Engineer: The target is bacterial glycine cleavage system protein H: MMEKKVVRVLVDATTGPTVSIGQKVKRGQVVGRFPDGSSVTSPVSGIVKACTFDADKHLLCLFIEKESPPGTNSS

The starting nanobody is: QVQLVESGGGLVQAGGSLRLSCAASRRTSRFFNMAWFRQAPGKEREFVAKISSSGGSTTYGDSVKGRFTISRDNAEYLVYLQMDSLKPEDTAVYYCAATYADTDDFDESMFSYWGQGTQVTVSS

Structure prediction before any mutation:
Amino acid sequence: MMEKKVVRVLVDATTGPTVSIGQKVKRGQVVGRFPDGSSVTSPVSGIVKACTFDADKHLLCLFIEKESPPGTNSS
Amino acid sequence: QVQLVESGGGLVQAGGSLRLSCAASRRTSRFFNMAWFRQAPGKEREFVAKISSSGGSTTYGDSVKGRFTISRDNAEYLVYLQMDSLKPEDTAVYYCAATYADTDDFDESMFSYWGQGTQVTVSS
Repeated sequence: MMEKKVVRVLVDATTGPTVSIGQKVKRGQVVGRFPDGSSVTSPVSGIVKACTFDADKHLLCLFIEKESPPGTNSS
Repeated sequence: QVQLVESGGGLVQAGGSLRLSCAASRRTSRFFNMAWFRQAPGKEREFVAKISSSGGSTTYGDSVKGRFTISRDNAEYLVYLQMDSLKPEDTAVYYCAATYADTDDFDESMFSYWGQGTQVTVSS
């Protein structure tokens, strides 16, 4: 079973995201804004993998791959 | 900035009912997945209920299933928690939480926006 977790985050399509595909983001980092001044923040630390248009909501959907905790047995 | 404000908390006798409300400060709140969490003194914050942005999907914590109902009114930017058959163990601070993340997780870490909480006290 796959254990990778991708979180989808909706941002305003007109204003657009404040981050780029491939960018590392931290939990709580602003990734977009709505025109009314609302900020959209990432709920996770991870890497932006994709950005797609959601026609039903007229929003962009950021796909953020959640960062795994560091291992304890590295050599 | 998005603000969430809970209301409707208070003191109620066991077996009674309360209805909590969560008001969002922005019209973009219609895109939120919304949830209620609660925290009793000395305990971890516990998932209570979640409702999708459309209102078509609801999920409840096992301890409240059958007694609590989550609903939303997107025209008013409100989310409700109807709490029936209240027990002393329901005593907690209840938090409204929201996220633009589209996820099926009940994990509180997926919710980016939190209200300040409203106290619910159920006396015997």

Where does it sit?

Analyst: On target strands carrying Arg8, Leu10, Phe34 and Val40, and on neighboring loops. Nanobody Thr28, Phe31 and Tyr100 gather around target Phe34, while CDR3 forms backbone hydrogen bonds with target Arg8 and Leu10. Numbering is sequential along each chain, and all mutations are in the nanobody. Structures and binding effects alike are computed, with no experimental test.

Engineer: What happens with Phe31Leu plus Asp102Lys? Phe31 rests against target Phe34 and Leu59. Asp102 has a salt bridge and a backbone hydrogen bond with target Arg8.

Analyst: Predicted affinity falls, and no reliable pose emerges. Losing the ring or putting a positive charge beside Arg8 could be responsible.

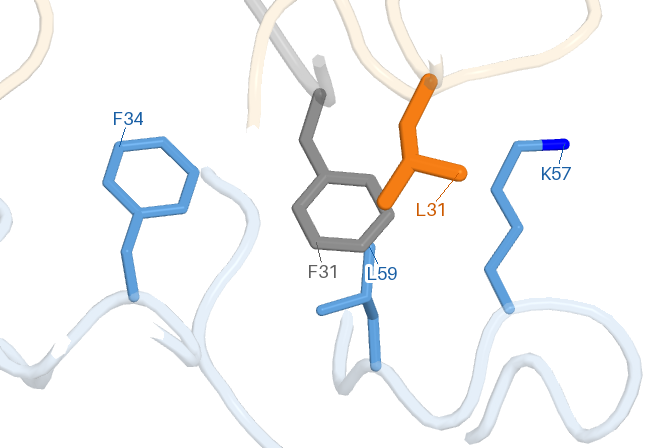
Phe31Leu near target Phe34, Lys57 and Leu59, with the old side chain gray, the new one orange and target residues blue. Dashes in these pictures mark polar contacts in a single prediction; only those that persist from model to model count as bonds in the text.

Engineer: And Asp102Lys with Thr103Ser? Thr103 has no lasting target contact.

Analyst: The calculation disfavors this variant and cannot place it reliably. The shared charge reversal is a suspect, though it is not isolated.

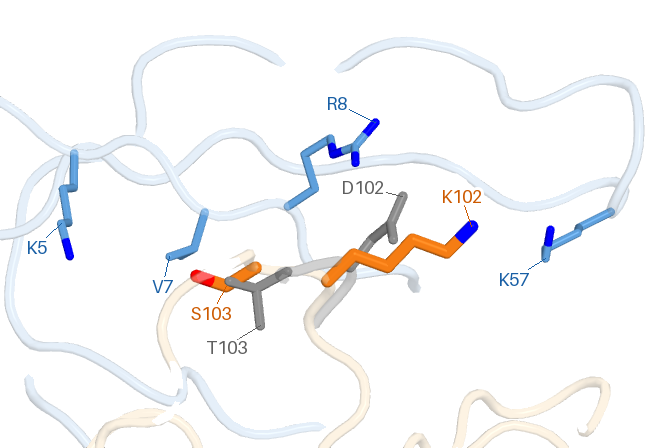
Asp102Lys and Thr103Ser with target Lys5, Val7, Arg8 and Lys57.

Engineer: What about Thr103Trp alone, at that same unengaged position?

Analyst: Predicted affinity is essentially unchanged. Nanobody Ala101 and Met110 gain contact with target Pro43, but the tryptophan finds no steady partner, so its bulk seems to add nothing. The starting nanobody remains the best design so far.

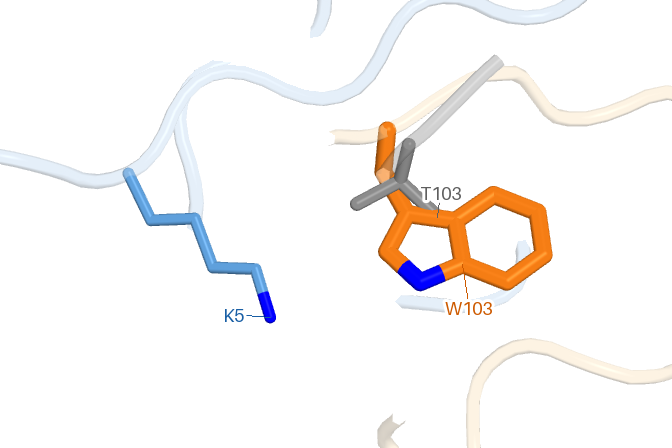
Thr103Trp with target Lys5.

Engineer: Suppose Phe31Leu comes with Ala101Val. Ala101 only grazes target Val7, Arg8, Val9 and Pro43.

Analyst: The calculation rates it about level, so neither is kept. Leu31 meets target Phe34, Pro35 and Lys57 but misses Leu59, and Val101 settles against target Pro43. Nanobody Phe32 also reaches target Phe34, and nanobody Ser53 hydrogen-bonds to target Lys57. Gains and losses may cancel.

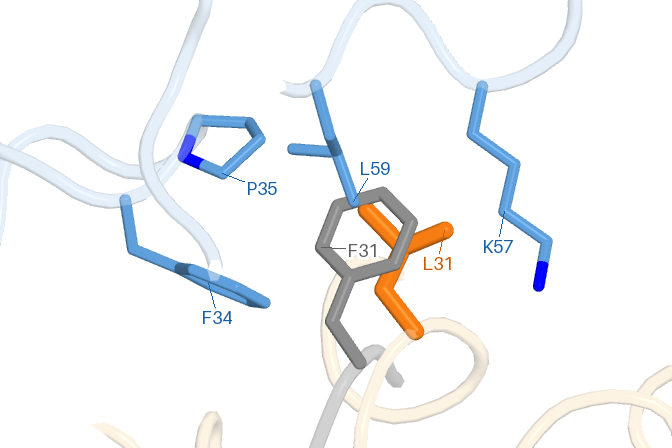
Phe31Leu with target Phe34, Pro35, Lys57 and Leu59.

Engineer: How about Asp102Lys with Phe106Leu? Asp102 pairs with target Arg8, while Phe106 has no regular partner.

Analyst: It is expected to be a weaker binder, with an uncertain pose. The lost salt bridge is again a plausible cause.

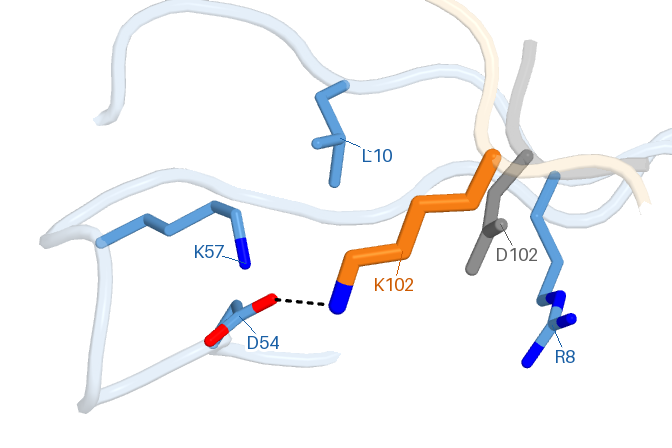
Asp102Lys with target Arg8, Leu10, Asp54 and Lys57.

Engineer: What of Phe31Met and Tyr113Trp? Phe31 touches target Phe34 and Leu59, and Tyr113 hydrogen-bonds to the backbone of target Ser39.

Analyst: The pair is computed to be unfavorable, and its placement is unresolved. Methionine lacks the flat ring and tryptophan lacks the hydroxyl, so either could matter.

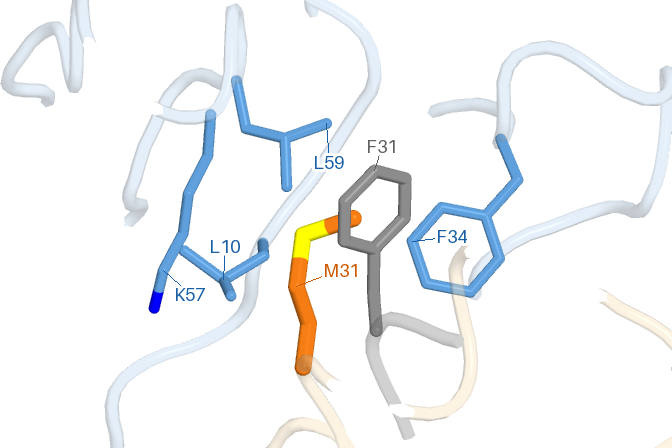
Phe31Met with target Leu10, Phe34, Lys57 and Leu59.

Engineer: And Phe32Leu with Ala101Val? Phe32 has no steady contact, and Ala101 just brushes the target.

Analyst: Predicted affinity rises, making this the best design so far. Leu32 lies against target Phe34 and Val101 against target Pro43, while nanobody Met110 shifts from target Val44 to Pro43. Both branched side chains plausibly improve the nonpolar fit, though their shares cannot be separated here.

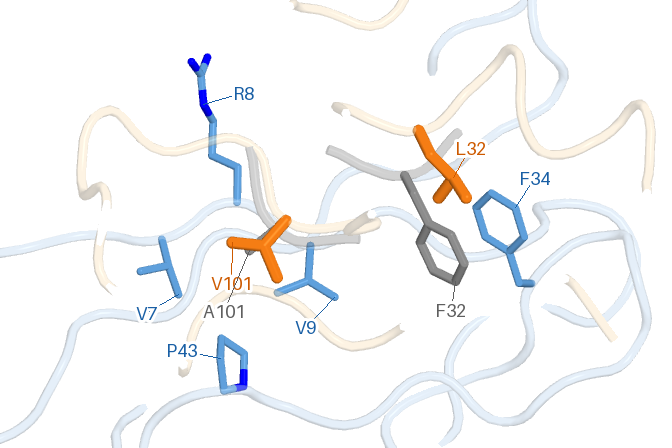
Ala101Val and Phe32Leu with target Val7, Arg8, Val9, Phe34 and Pro43.

Engineer: On that design, what do Asp102Lys and Ser109Asp do? Asp102 still pairs with target Arg8, and Ser109 skims target Arg27 and Pro43.

Analyst: The calculation favors them, and both carry forward. Lys102 gives up the salt bridge but keeps the backbone bond and lies along target Arg8 and Leu10. Asp109 forms a salt bridge with target Arg27, which may compensate. Lysine at 102 can therefore be accommodated, apparently depending on its accompanying mutations, but it earns no separate credit.

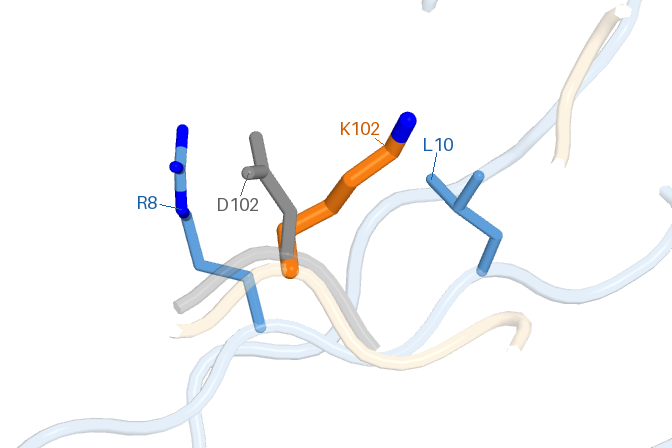
Asp102Lys with target Arg8 and Leu10.

Engineer: What about Phe31Leu by itself? The ring now touches target Phe34, Lys57 and Leu59.

Analyst: Predicted affinity falls sharply, and no dependable pose remains. The broad ring probably fills this patch better than leucine, although the earlier variant with Ala101Val tolerates the swap.

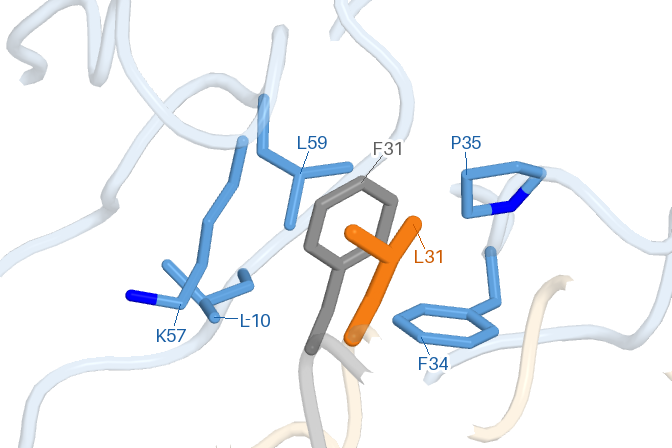
Phe31Leu with target Leu10, Phe34, Pro35, Lys57 and Leu59.

Engineer: And Tyr100His? Tyr100 contacts target Val9, Phe34 and Val40, hydrogen-bonds to target Thr41, and pairs its backbone with target Leu10.

Analyst: That is expected to be a weaker binder. His100 retains Leu10, Phe34 and Val40 but loses Val9 and Thr41, presumably because it is shorter and has no hydroxyl. Hydrogen bonds from nanobody Val2 to target Asp36 and from nanobody Tyr113 to target Ser38 also disappear.

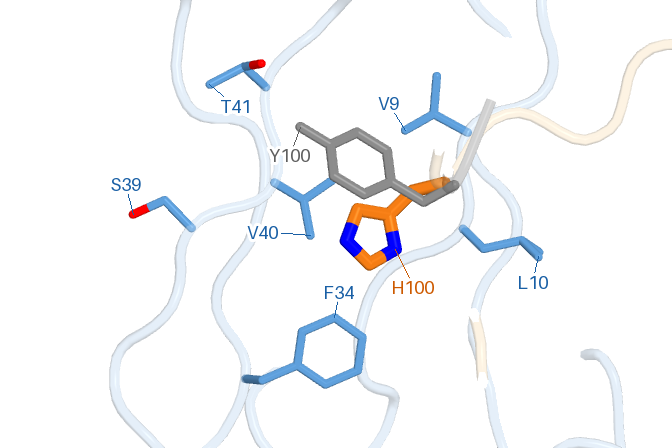
Tyr100His with target Val9, Leu10, Phe34, Ser39, Val40 and Thr41.

Engineer: What if Leu32Phe restores the original residue? Leu32 sits against target Phe34.

Analyst: The calculation strongly disfavors it and yields no trustworthy pose. This isolates leucine's value in the current design, where a larger, rigid ring may fit poorly.

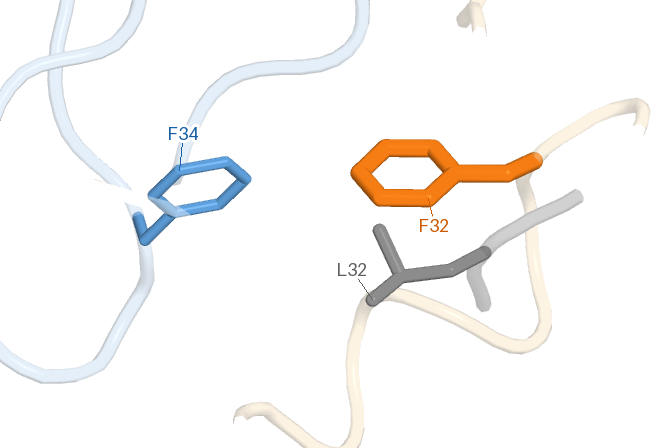
Leu32Phe with target Phe34.

Engineer: How does Val101His fare, given valine's contact with target Pro43?

Analyst: Predicted affinity drops steeply, and the placement becomes uncertain. A site that accepts alanine and valine may be too tight or too nonpolar for histidine.

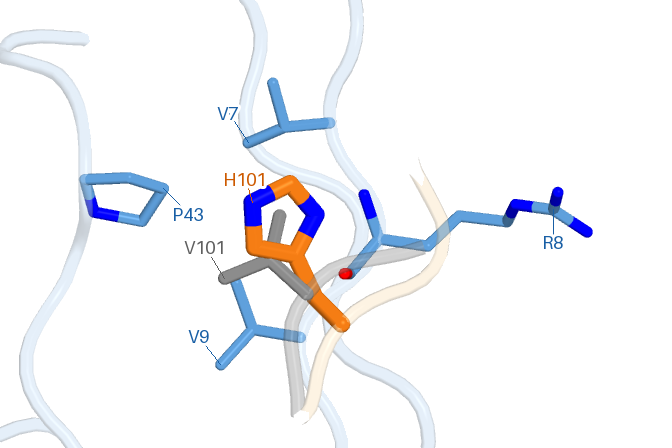
Val101His with target Val7, Arg8, Val9 and Pro43.

Engineer: And Leu32Ser with Lys102Met? Leu32 touches target Phe34, and Lys102 runs along target Arg8 and Leu10.

Analyst: This is expected to be a much weaker binder, with no settled pose. Serine offers Phe34 little nonpolar surface and methionine removes a charge, but their effects are entangled.

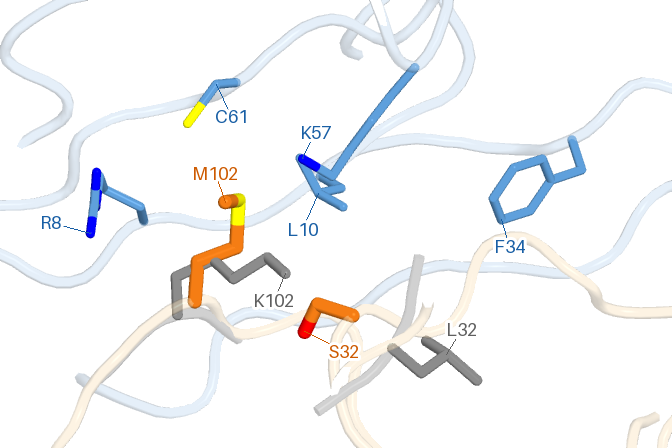
Lys102Met and Leu32Ser with target Arg8, Leu10, Phe34, Lys57 and Cys61.

Engineer: What about Tyr100Asp, replacing the residue that reaches target Val9, Phe34, Val40 and Thr41?

Analyst: It is computed to be highly unfavorable, and the model cannot position it confidently. Aspartate would put a short, charged group in a largely nonpolar site. Together with the histidine result, this suggests the site needs a long aromatic side chain.

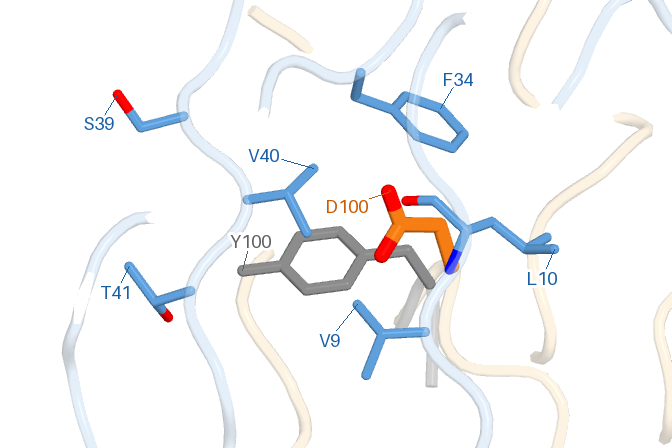
Tyr100Asp, laid onto the earlier design's pose, with target Val9, Leu10, Phe34, Ser39, Val40 and Thr41.

Engineer: And Phe106Leu alone? Phe106 still has no consistent target contact.

Analyst: This variant is expected to be a stronger binder and becomes the best design so far. Leu106 has no steady partner either, so the contacts do not explain the gain.

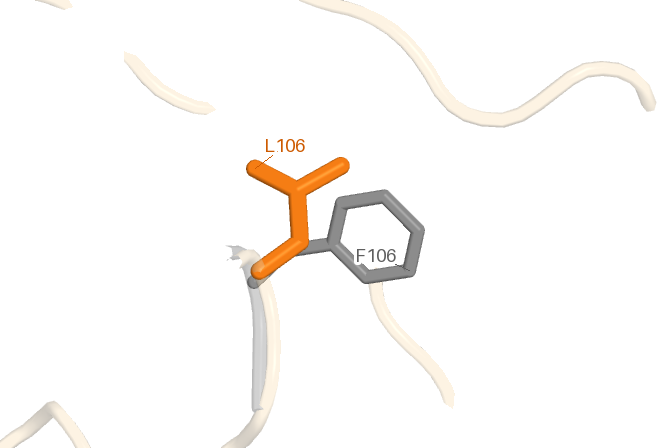
Phe106Leu, with no target residue close enough to be drawn.

Engineer: With Leu106 in place, what does Phe31Leu do? Phe31 contacts target Phe34, Pro35, Lys57 and Leu59.

Analyst: The calculation disfavors it heavily. Leu31 keeps Phe34, Lys57 and Leu59 but loses Pro35. That is a modest change for so large an effect, so the ring's close fit may also matter.

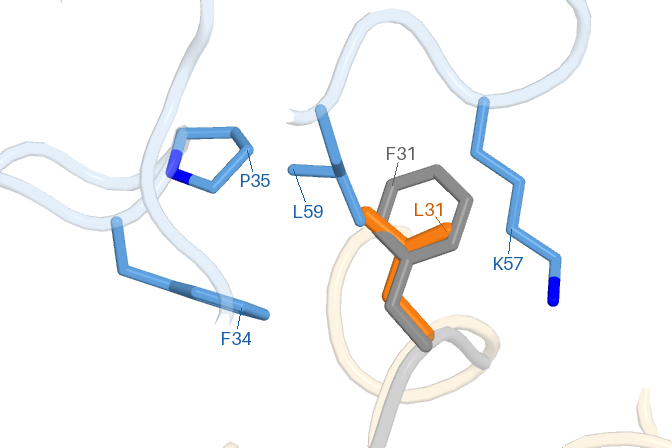
Phe31Leu with target Phe34, Pro35, Lys57 and Leu59.

Engineer: What about Tyr113Val? Tyr113 hydrogen-bonds to target Ser38.

Analyst: Predicted affinity falls a long way. Val113 makes no lasting contact, and nanobody Tyr100 loses target Val9 and Thr41, despite a new salt bridge from nanobody Lys102 to target Asp54. Tyr113 may help hold Tyr100 in position, besides making its own bond.

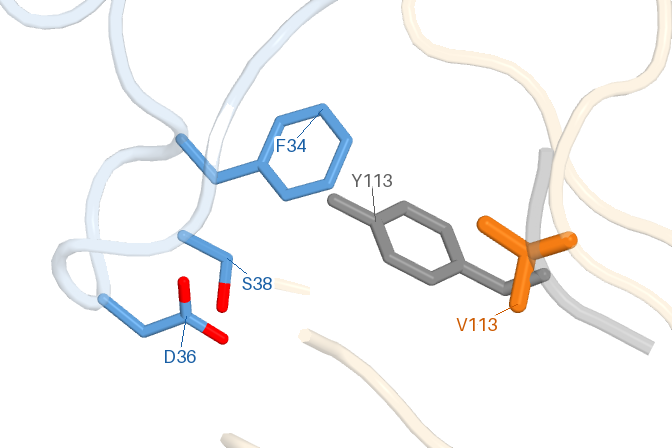
Tyr113Val with target Phe34, Asp36 and Ser38.

Engineer: And Phe31Leu with Thr103Ser? Phe31 covers the same patch, and Thr103 lightly brushes target Val7.

Analyst: The combination is computed to be very unfavorable. Leu31 again misses target Pro35, while Ser103 still just grazes Val7. Phe31Leu alone has a similar effect, so it is the likely cause.

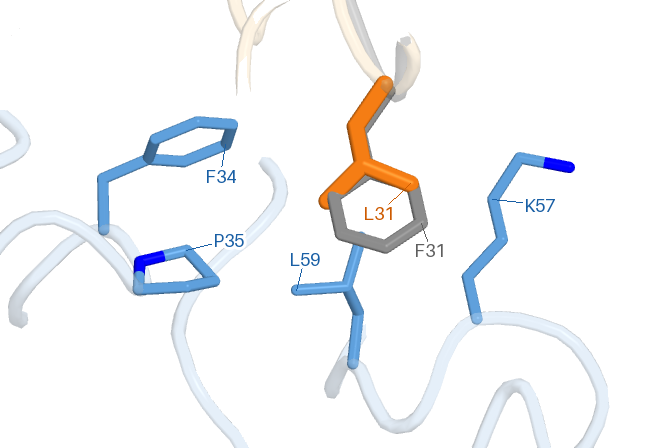
Phe31Leu with target Phe34, Pro35, Lys57 and Leu59.

Engineer: Which design is best overall?

Analyst: The one carrying Phe32Leu, Ala101Val, Asp102Lys, Phe106Leu and Ser109Asp. It is expected to be a much stronger binder than the start, although the modeled interface is only moderately certain. Its sequence is: QVQLVESGGGLVQAGGSLRLSCAASRRTSRFLNMAWFRQAPGKEREFVAKISSSGGSTTYGDSVKGRFTISRDNAEYLVYLQMDSLKPEDTAVYYCAATYVKTDDLDEDMFSYWGQGTQVTVSS

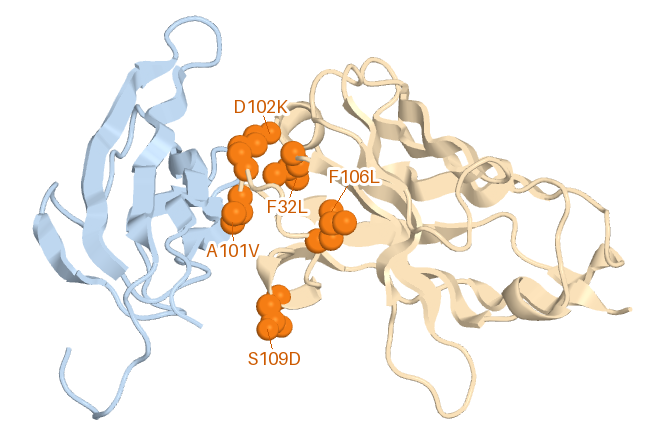
The whole final complex, with the target pale blue, the nanobody pale orange and side chains that differ from the start as orange spheres.

Engineer: So what does this target want from a binder?

Analyst: The predictions favor nonpolar coverage of target Phe34 by nanobody Phe31, Leu32 and Tyr100. Tyrosine at 100 also reaches target Thr41, and tyrosine at 113 bonds to target Ser38 and may support it. A small nonpolar residue such as valine suits position 101, beside target Pro43, between the backbone bonds that positions 100 and 102 make to target Leu10 and Arg8. Lys102 is favored in combination with Asp109, which pairs with target Arg27. Leucine is preferred at 106 for reasons the contacts do not reveal.

The calculations argue against removing the ring at 31, returning to phenylalanine at 32, shortening either tyrosine, or placing histidine at 101. They also caution against giving up the Asp102 salt bridge without supporting changes elsewhere.